The target is a bacterial 4Fe-4S ferredoxin-type domain-containing protein.

Target sequence: MTDQNPKPDVSEEKPEKAEVKNEPKAKYQYDGKTPPLNIFLHWCKACNICIAFCPHKVLEPDRDGKPILVHPEKCTQCAMCWLHCPDFAITSNYK

Starting antibody Fv, numbered sequentially along each chain: VH: QVQLVQSGAEVKKPGASVKVSCKGSGYNIRYRFTHWVRQAPGQRLEWIGEIHAYYDKTKYNQKFKGRVTLTVDISASTAYMELSSLRSEDTAVYYCARDLERNTPGIWGQGTLVTVSS VL: DVVMTQSPLSLPVTPGEPASISCRSSQSYVSSGGFNYLNWYLQKPGQSPQLLIYGVSNRASGVPDRFSGSGSGTDFTLKISRVEAEDVGVYYCMQSDRDSTTFGQGTKVEIK

All structures and binding effects described here are computed predictions, not laboratory measurements.

## Round 1

What do VL Ser61→Gln and VL Asp99→Tyr do together? They are predicted to be neutral, so the starting design remains the template, the best design so far. VL position 61, in CDR-L2, makes no lasting target contact with either side chain, while VL position 99, in CDR-L3, only grazes target Arg63 before and after.

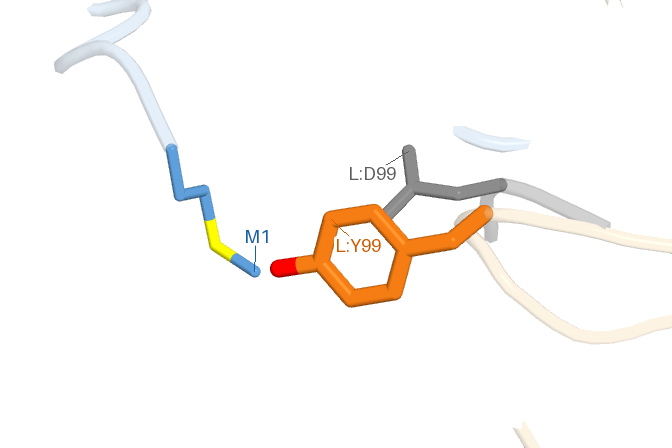
VL Asp99→Tyr overlaid on the new pose, with the old side chain gray, the new one orange and target Met1 blue. Here and below, any dashes link polar atoms that lie close in one sampled model; the text counts only contacts that most of the models share.

## Round 2

How does VL Asp99→Asn fare? It is computed to be neutral and is not kept. The amide brushes target Arg63 just as the acid does, suggesting that the negative charge contributes little.

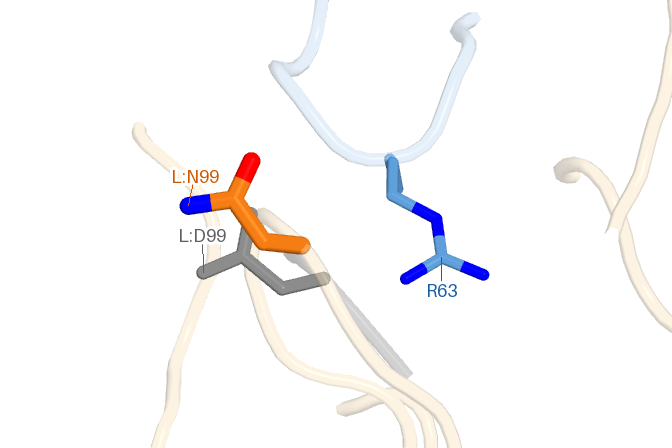
VL Asp99→Asn with target Arg63.

## Round 3

Does VL Gly33→Asn in CDR-L1 matter? The prediction is neutral, and the template stands. Glycine skims target Asn48, whereas asparagine rests against target Pro61. The pose shifts and VH Trp47 meets target Arg63, but these contacts bring no evident advantage.

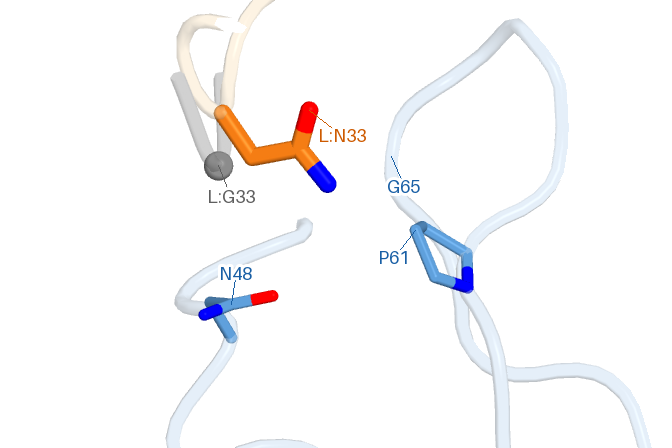
VL Gly33→Asn with target Asn48, Pro61 and Gly65.

## Round 4

What follows from VH Arg32→Trp, VH Lys57→Ile and VH Glu101→Tyr? The combination is predicted to be strongly deleterious and is dropped. In the template, VH Arg32 grazes target Val70 and His71, VH Lys57 forms salt bridges with target Asp62 and Asp64, and VH Glu101 lies against target Glu60. The variant cannot be placed reliably. Lost charge pairing or added bulk may be responsible, but no substitution can be singled out.

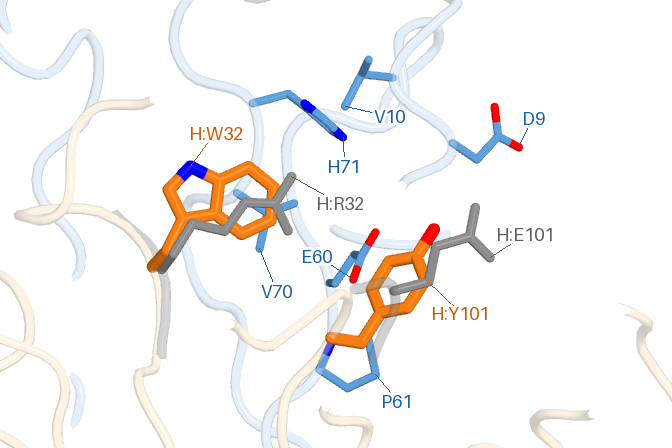
VH Glu101→Tyr and VH Arg32→Trp overlaid on the earlier pose, with target Asp9, Val10, Glu60, Pro61, Val70 and His71.

## Round 5

What about VH Glu50→Leu with VH Lys59→Glu in CDR-H2? This pair is computed to be unfavorable and is discarded. Leucine gives up the salt bridge to target Arg63, while VH Glu59 forms one where lysine only packed. The pose moves, and VL Ser100 loses its backbone hydrogen bond to that arginine. The acid's location seems to matter.

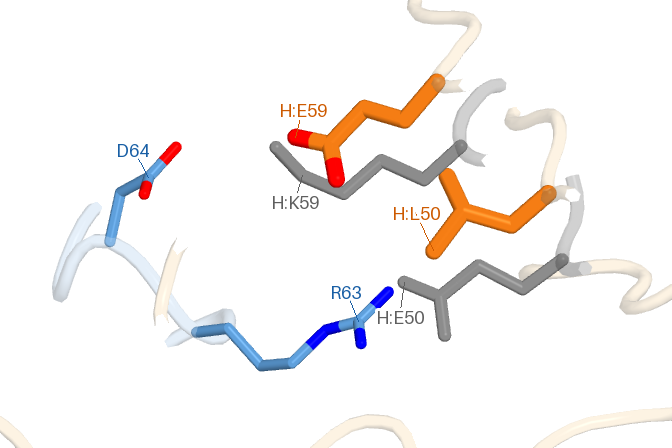
VH Lys59→Glu and VH Glu50→Leu with target Arg63 and Asp64.

## Round 6

How do VH Arg30→His and VH Glu101→Arg perform? They are predicted to be neutral and are not retained. In CDR-H3, arginine turns a like-charge encounter with target Glu60 into a salt bridge. However, histidine loses a faint contact with target Lys33, and in the shifted pose VH Tyr55 leaves target Ile39, possibly offsetting the gain.

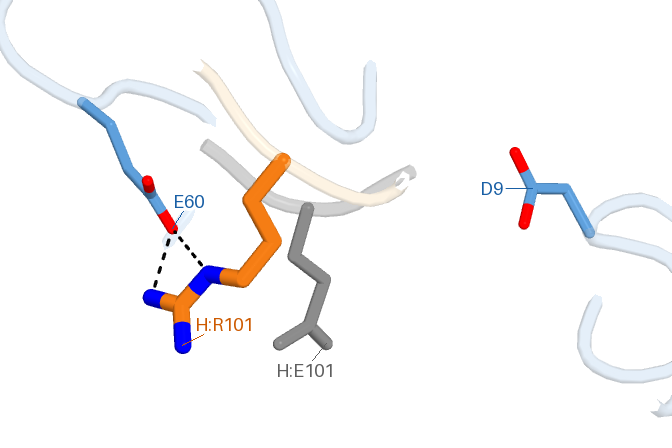
VH Glu101→Arg with target Asp9 and Glu60.

## Round 7

What does VL Arg98→Glu do in CDR-L3? The charge reversal is computed to be neutral, leaving the template unchanged. The salt bridge to target Asp64 gives way to packing, so it appears dispensable here. Elsewhere, target Asp62 gains a hydrogen bond from VH Asn103 but also a like-charged neighbor in VH Glu50, and VH Lys59 comes off target Arg63.

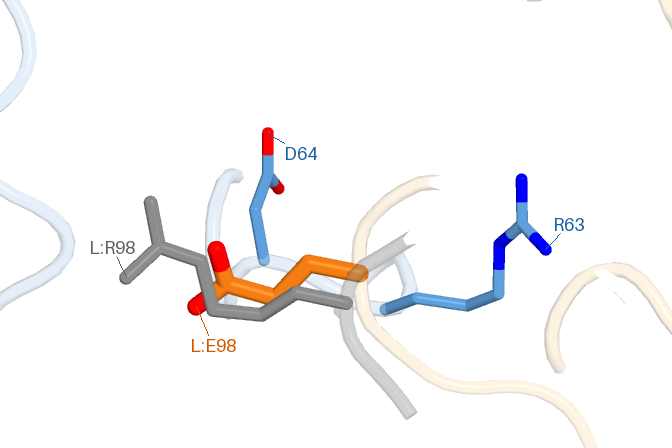
VL Arg98→Glu with target Arg63 and Asp64.

## Round 8

What comes of VH Asn103→Ile with VL Asp97→Thr? The predicted effect is neutral, and neither is kept. Asparagine in CDR-H3 only brushes target Arg63, while isoleucine sits against target Asp62 in a shifted pose. VL position 97 retains its hydrogen bond to target Arg63, plausibly because that bond uses the backbone.

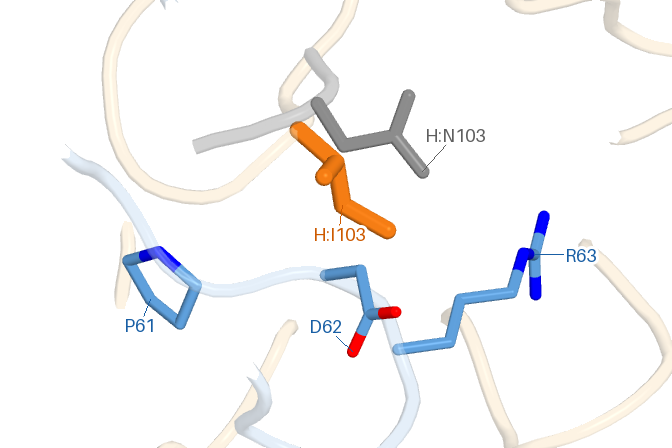
VH Asn103→Ile with target Pro61, Asp62 and Arg63.

## Round 9

How does VL Tyr37→Lys with VL Asp97→Thr fare? The pair is predicted to be beneficial and enters the template. In CDR-L1, tyrosine's hydrogen bonds to the backbone of target Pro61 and Asp62 give way to glancing contacts, while threonine preserves the backbone bond to target Arg63.

As the pose shifts, VH Trp47 and VH Glu50 pack against target Arg63 and VL Ser32 bonds to the backbone of target Asp64, though VH Tyr31 leaves target Pro35. This reseating may explain the gain, which neither substitution can claim alone.

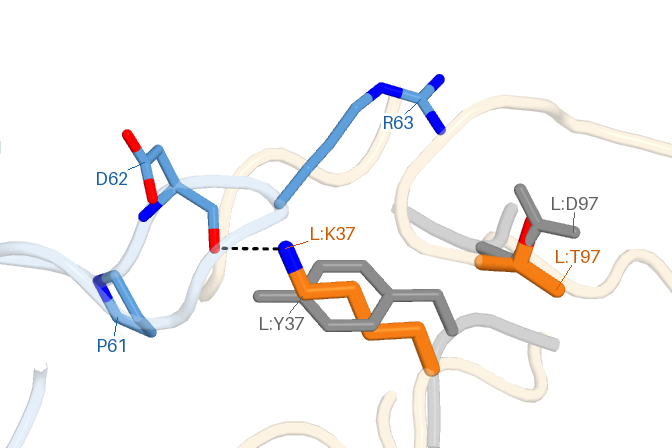
VL Tyr37→Lys and VL Asp97→Thr with target Pro61, Asp62 and Arg63.

## Round 10

What happens with VH Phe33→Tyr and VH Asn103→Arg? They are computed to be unfavorable, so the template holds. The CDR-H1 ring stays on target Ile68 but leaves target Asp62, and arginine loses asparagine's light contacts around target Pro61. Packing against target Val70 and Pro72 also disappears, perhaps outweighing restored contact with target Pro35.

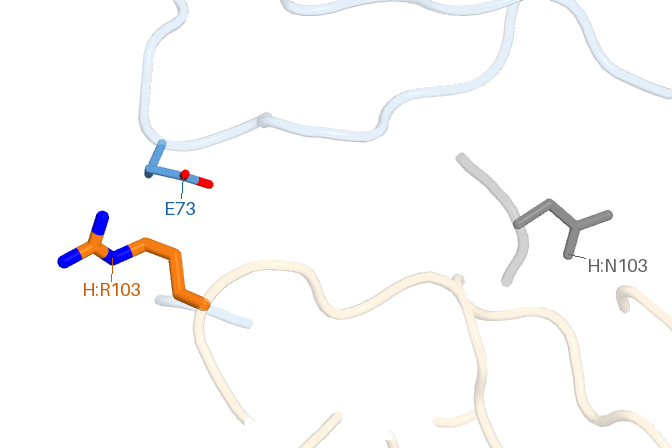
VH Asn103→Arg overlaid on the new pose, with target Glu73.

## Round 11

Does VL Arg98→Leu change anything? It is predicted to be deleterious and is dropped. Leucine still lies against target Asp64 but cannot form the salt bridge. Since glutamate is tolerated on the earlier template, the cost may come from placing a nonpolar group beside a carboxylate.

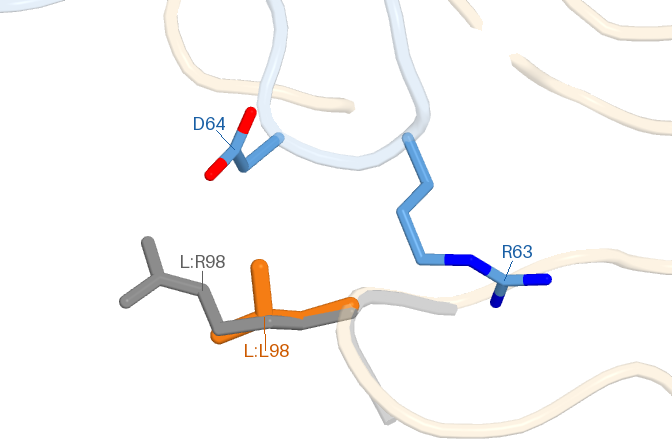
VL Arg98→Leu overlaid on the new pose, with target Arg63 and Asp64.

## Round 12

What do VH Phe33→Tyr, VH His52→Tyr and VL Ser31→Glu yield? Together they are computed to be favorable, and all are carried forward. VH Tyr33 keeps the ring's packing and adds a hydrogen bond to target Asp62. Where histidine hardly reached, VH Tyr52 covers target Ile68 and bonds to the backbone of target Leu69, roles that VH Tyr55 gives up. VL position 31 merely trades a faint contact with target Arg63 for one with target Asp62.

Elsewhere, VH Tyr31 gains packing and VH Lys59 pairs with target Asp64, while VL Tyr29 loses a hydrogen bond. The new tyrosines offer a plausible explanation, but their effects are not isolated.

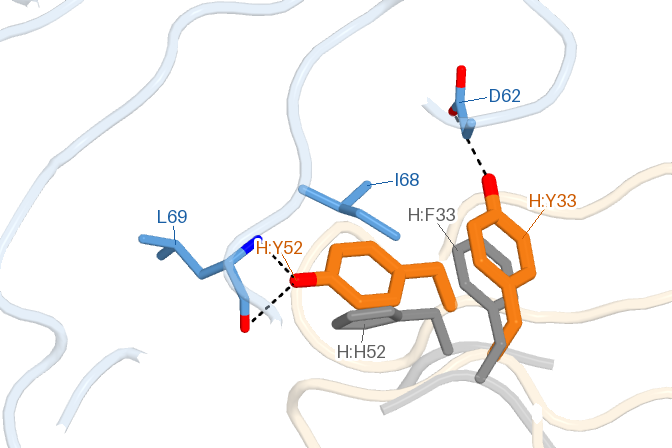
VH Phe33→Tyr and VH His52→Tyr with target Asp62, Ile68 and Leu69.

## Round 13

What is the effect of VH Asn28→Tyr in CDR-H1? Predicted to be beneficial, it joins the template. Asparagine only skims target Tyr30 and Gly32, whereas the broad aromatic ring lies against both. VH Tyr31 also engages target Tyr30, and VH Tyr54 adds a bond to the backbone of target Ile39. Fuller coverage of the target loop probably helps.

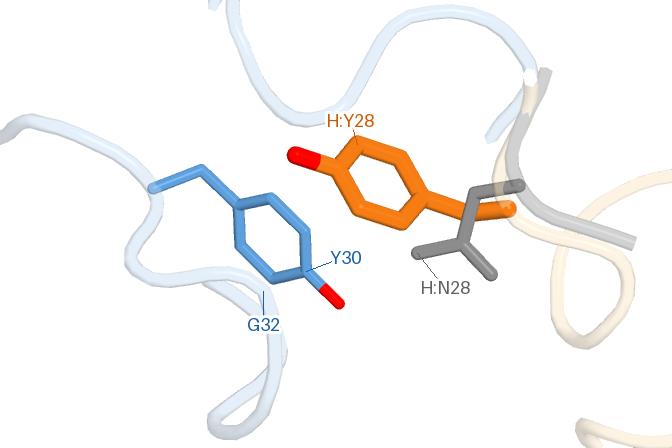
VH Asn28→Tyr with target Tyr30 and Gly32.

## Round 14

How does VH Asn103→Arg behave alone? It is computed to be strongly unfavorable and is rejected. In place of asparagine's light contacts, arginine bonds to the backbone of target Pro61 and presses against target Asp62 and Arg63. Meanwhile VH Tyr33 loses its hold on target Asp62, and VH Arg32 leaves target Val70. The long side chain apparently disrupts more valuable contacts than it makes.

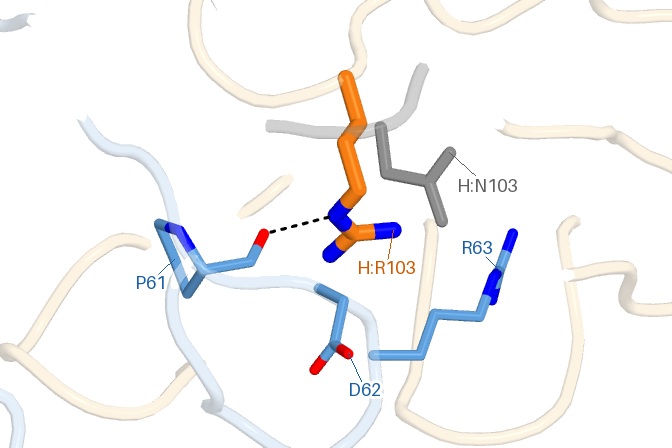
VH Asn103→Arg with target Pro61, Asp62 and Arg63.

## Round 15

What does VH Tyr54→Leu do in CDR-H2? It is predicted to be beneficial and becomes part of the template. Tyrosine contacts target Pro35, Ile39 and Leu69 and bonds to the backbone of target Leu37 and Ile39. The smaller leucine keeps only the packing against target Pro35, so the contacts do not explain the improvement.

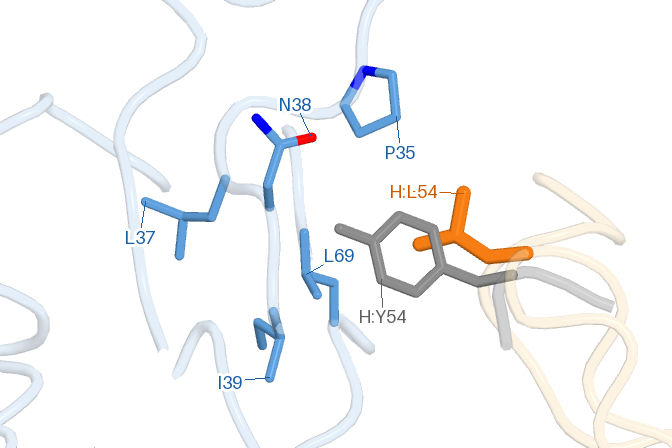
VH Tyr54→Leu with target Pro35, Leu37, Asn38, Ile39 and Leu69.

## Round 16

How does VH Asn103→Arg fare on this template? The computed effect is unfavorable, and asparagine stays. Asparagine rests against target Asp62, while arginine also reaches the backbone of target Pro61 and brings its positive charge near target Arg63. The same VH Tyr33 and VH Arg32 contacts vanish as in round 14, supporting the idea of disrupted neighbors.

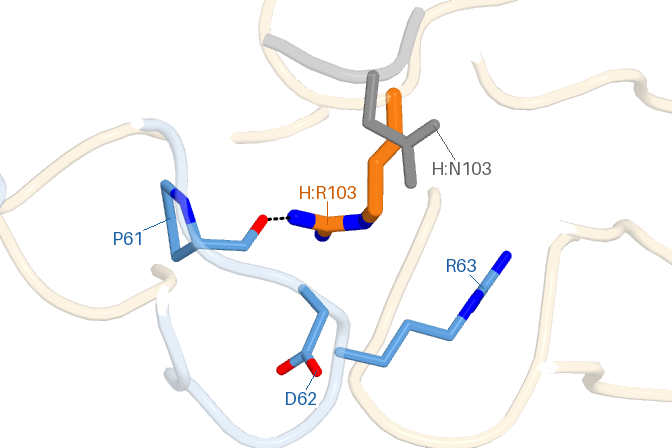
VH Asn103→Arg overlaid on the new pose, with target Pro61, Asp62 and Arg63.

## Round 17

Does VL Phe35→Tyr in CDR-L1 make a difference? It is predicted to be neutral and is not adopted. Neither ring holds a stable target contact, so the hydroxyl presumably has little to engage.

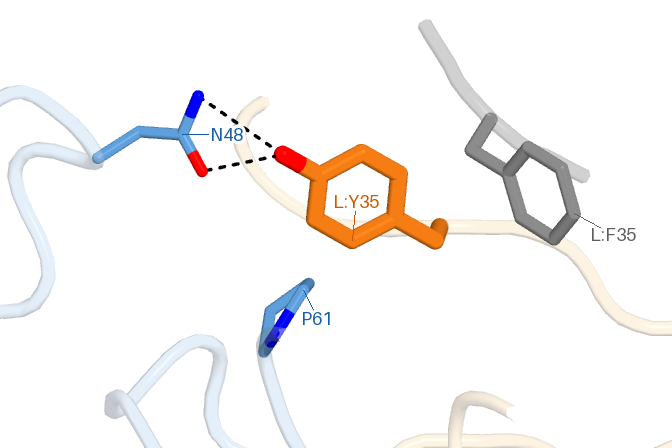
VL Phe35→Tyr with target Asn48 and Pro61.

## Round 18

What results from VL Ser96→Lys in CDR-L3? The computed outcome is neutral, and the template stands. Lysine lies along target Arg63, which serine only grazes, and VL Phe35 meets target Pro61. Extra contact alone is evidently not enough.

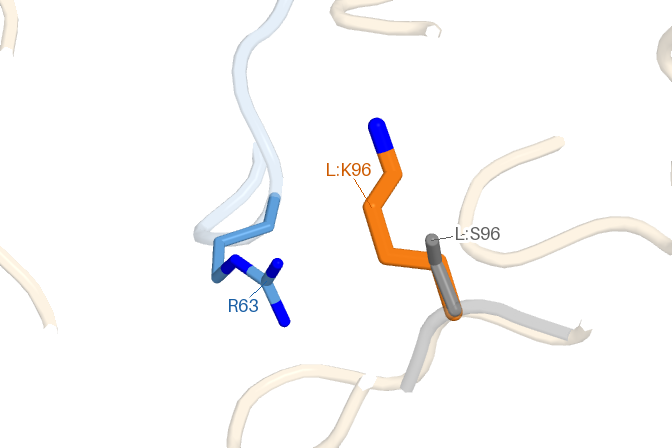
VL Ser96→Lys with target Arg63.

## The resulting design

Which design comes out best? The template from round 15 is predicted to be far more favorable than the start, with a confidently modelled interface. It carries Asn28→Tyr, Phe33→Tyr, His52→Tyr and Tyr54→Leu in VH, and Ser31→Glu, Tyr37→Lys and Asp97→Thr in VL.

Its sequence: VH: QVQLVQSGAEVKKPGASVKVSCKGSGYYIRYRYTHWVRQAPGQRLEWIGEIYALYDKTKYNQKFKGRVTLTVDISASTAYMELSSLRSEDTAVYYCARDLERNTPGIWGQGTLVTVSS VL: DVVMTQSPLSLPVTPGEPASISCRSSQSYVESGGFNKLNWYLQKPGQSPQLLIYGVSNRASGVPDRFSGSGSGTDFTLKISRVEAEDVGVYYCMQSTRDSTTFGQGTKVEIK

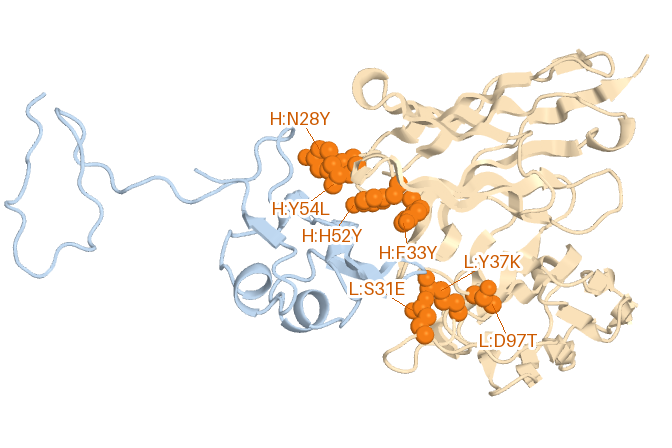
The whole complex, with the target pale blue, the binder pale orange and substituted side chains as orange spheres.

What does this target want from a binder? Around target Asp62, Arg63 and Asp64, the predictions favor carefully placed polar partners. The arginine is held by acidic VH Glu50, aromatic VH Trp47 and hydrogen bonds from VL Thr97, Ser100 and Thr101. The target's acids are met by basic VH Lys57 and Lys59 and by VH Tyr33.

Across target Tyr30, Pro35, Ile39, Ile68 and Leu69, the predictions favor tyrosines at VH positions 28, 31, 52 and 55, which offer both packing and hydrogen bonding, but leucine over tyrosine at VH position 54. They disfavor arginine at VH position 103, leucine at VL position 98, moving the acid from VH position 50 to 59, and jointly replacing the charges at VH positions 32, 57 and 101 with bulky uncharged side chains.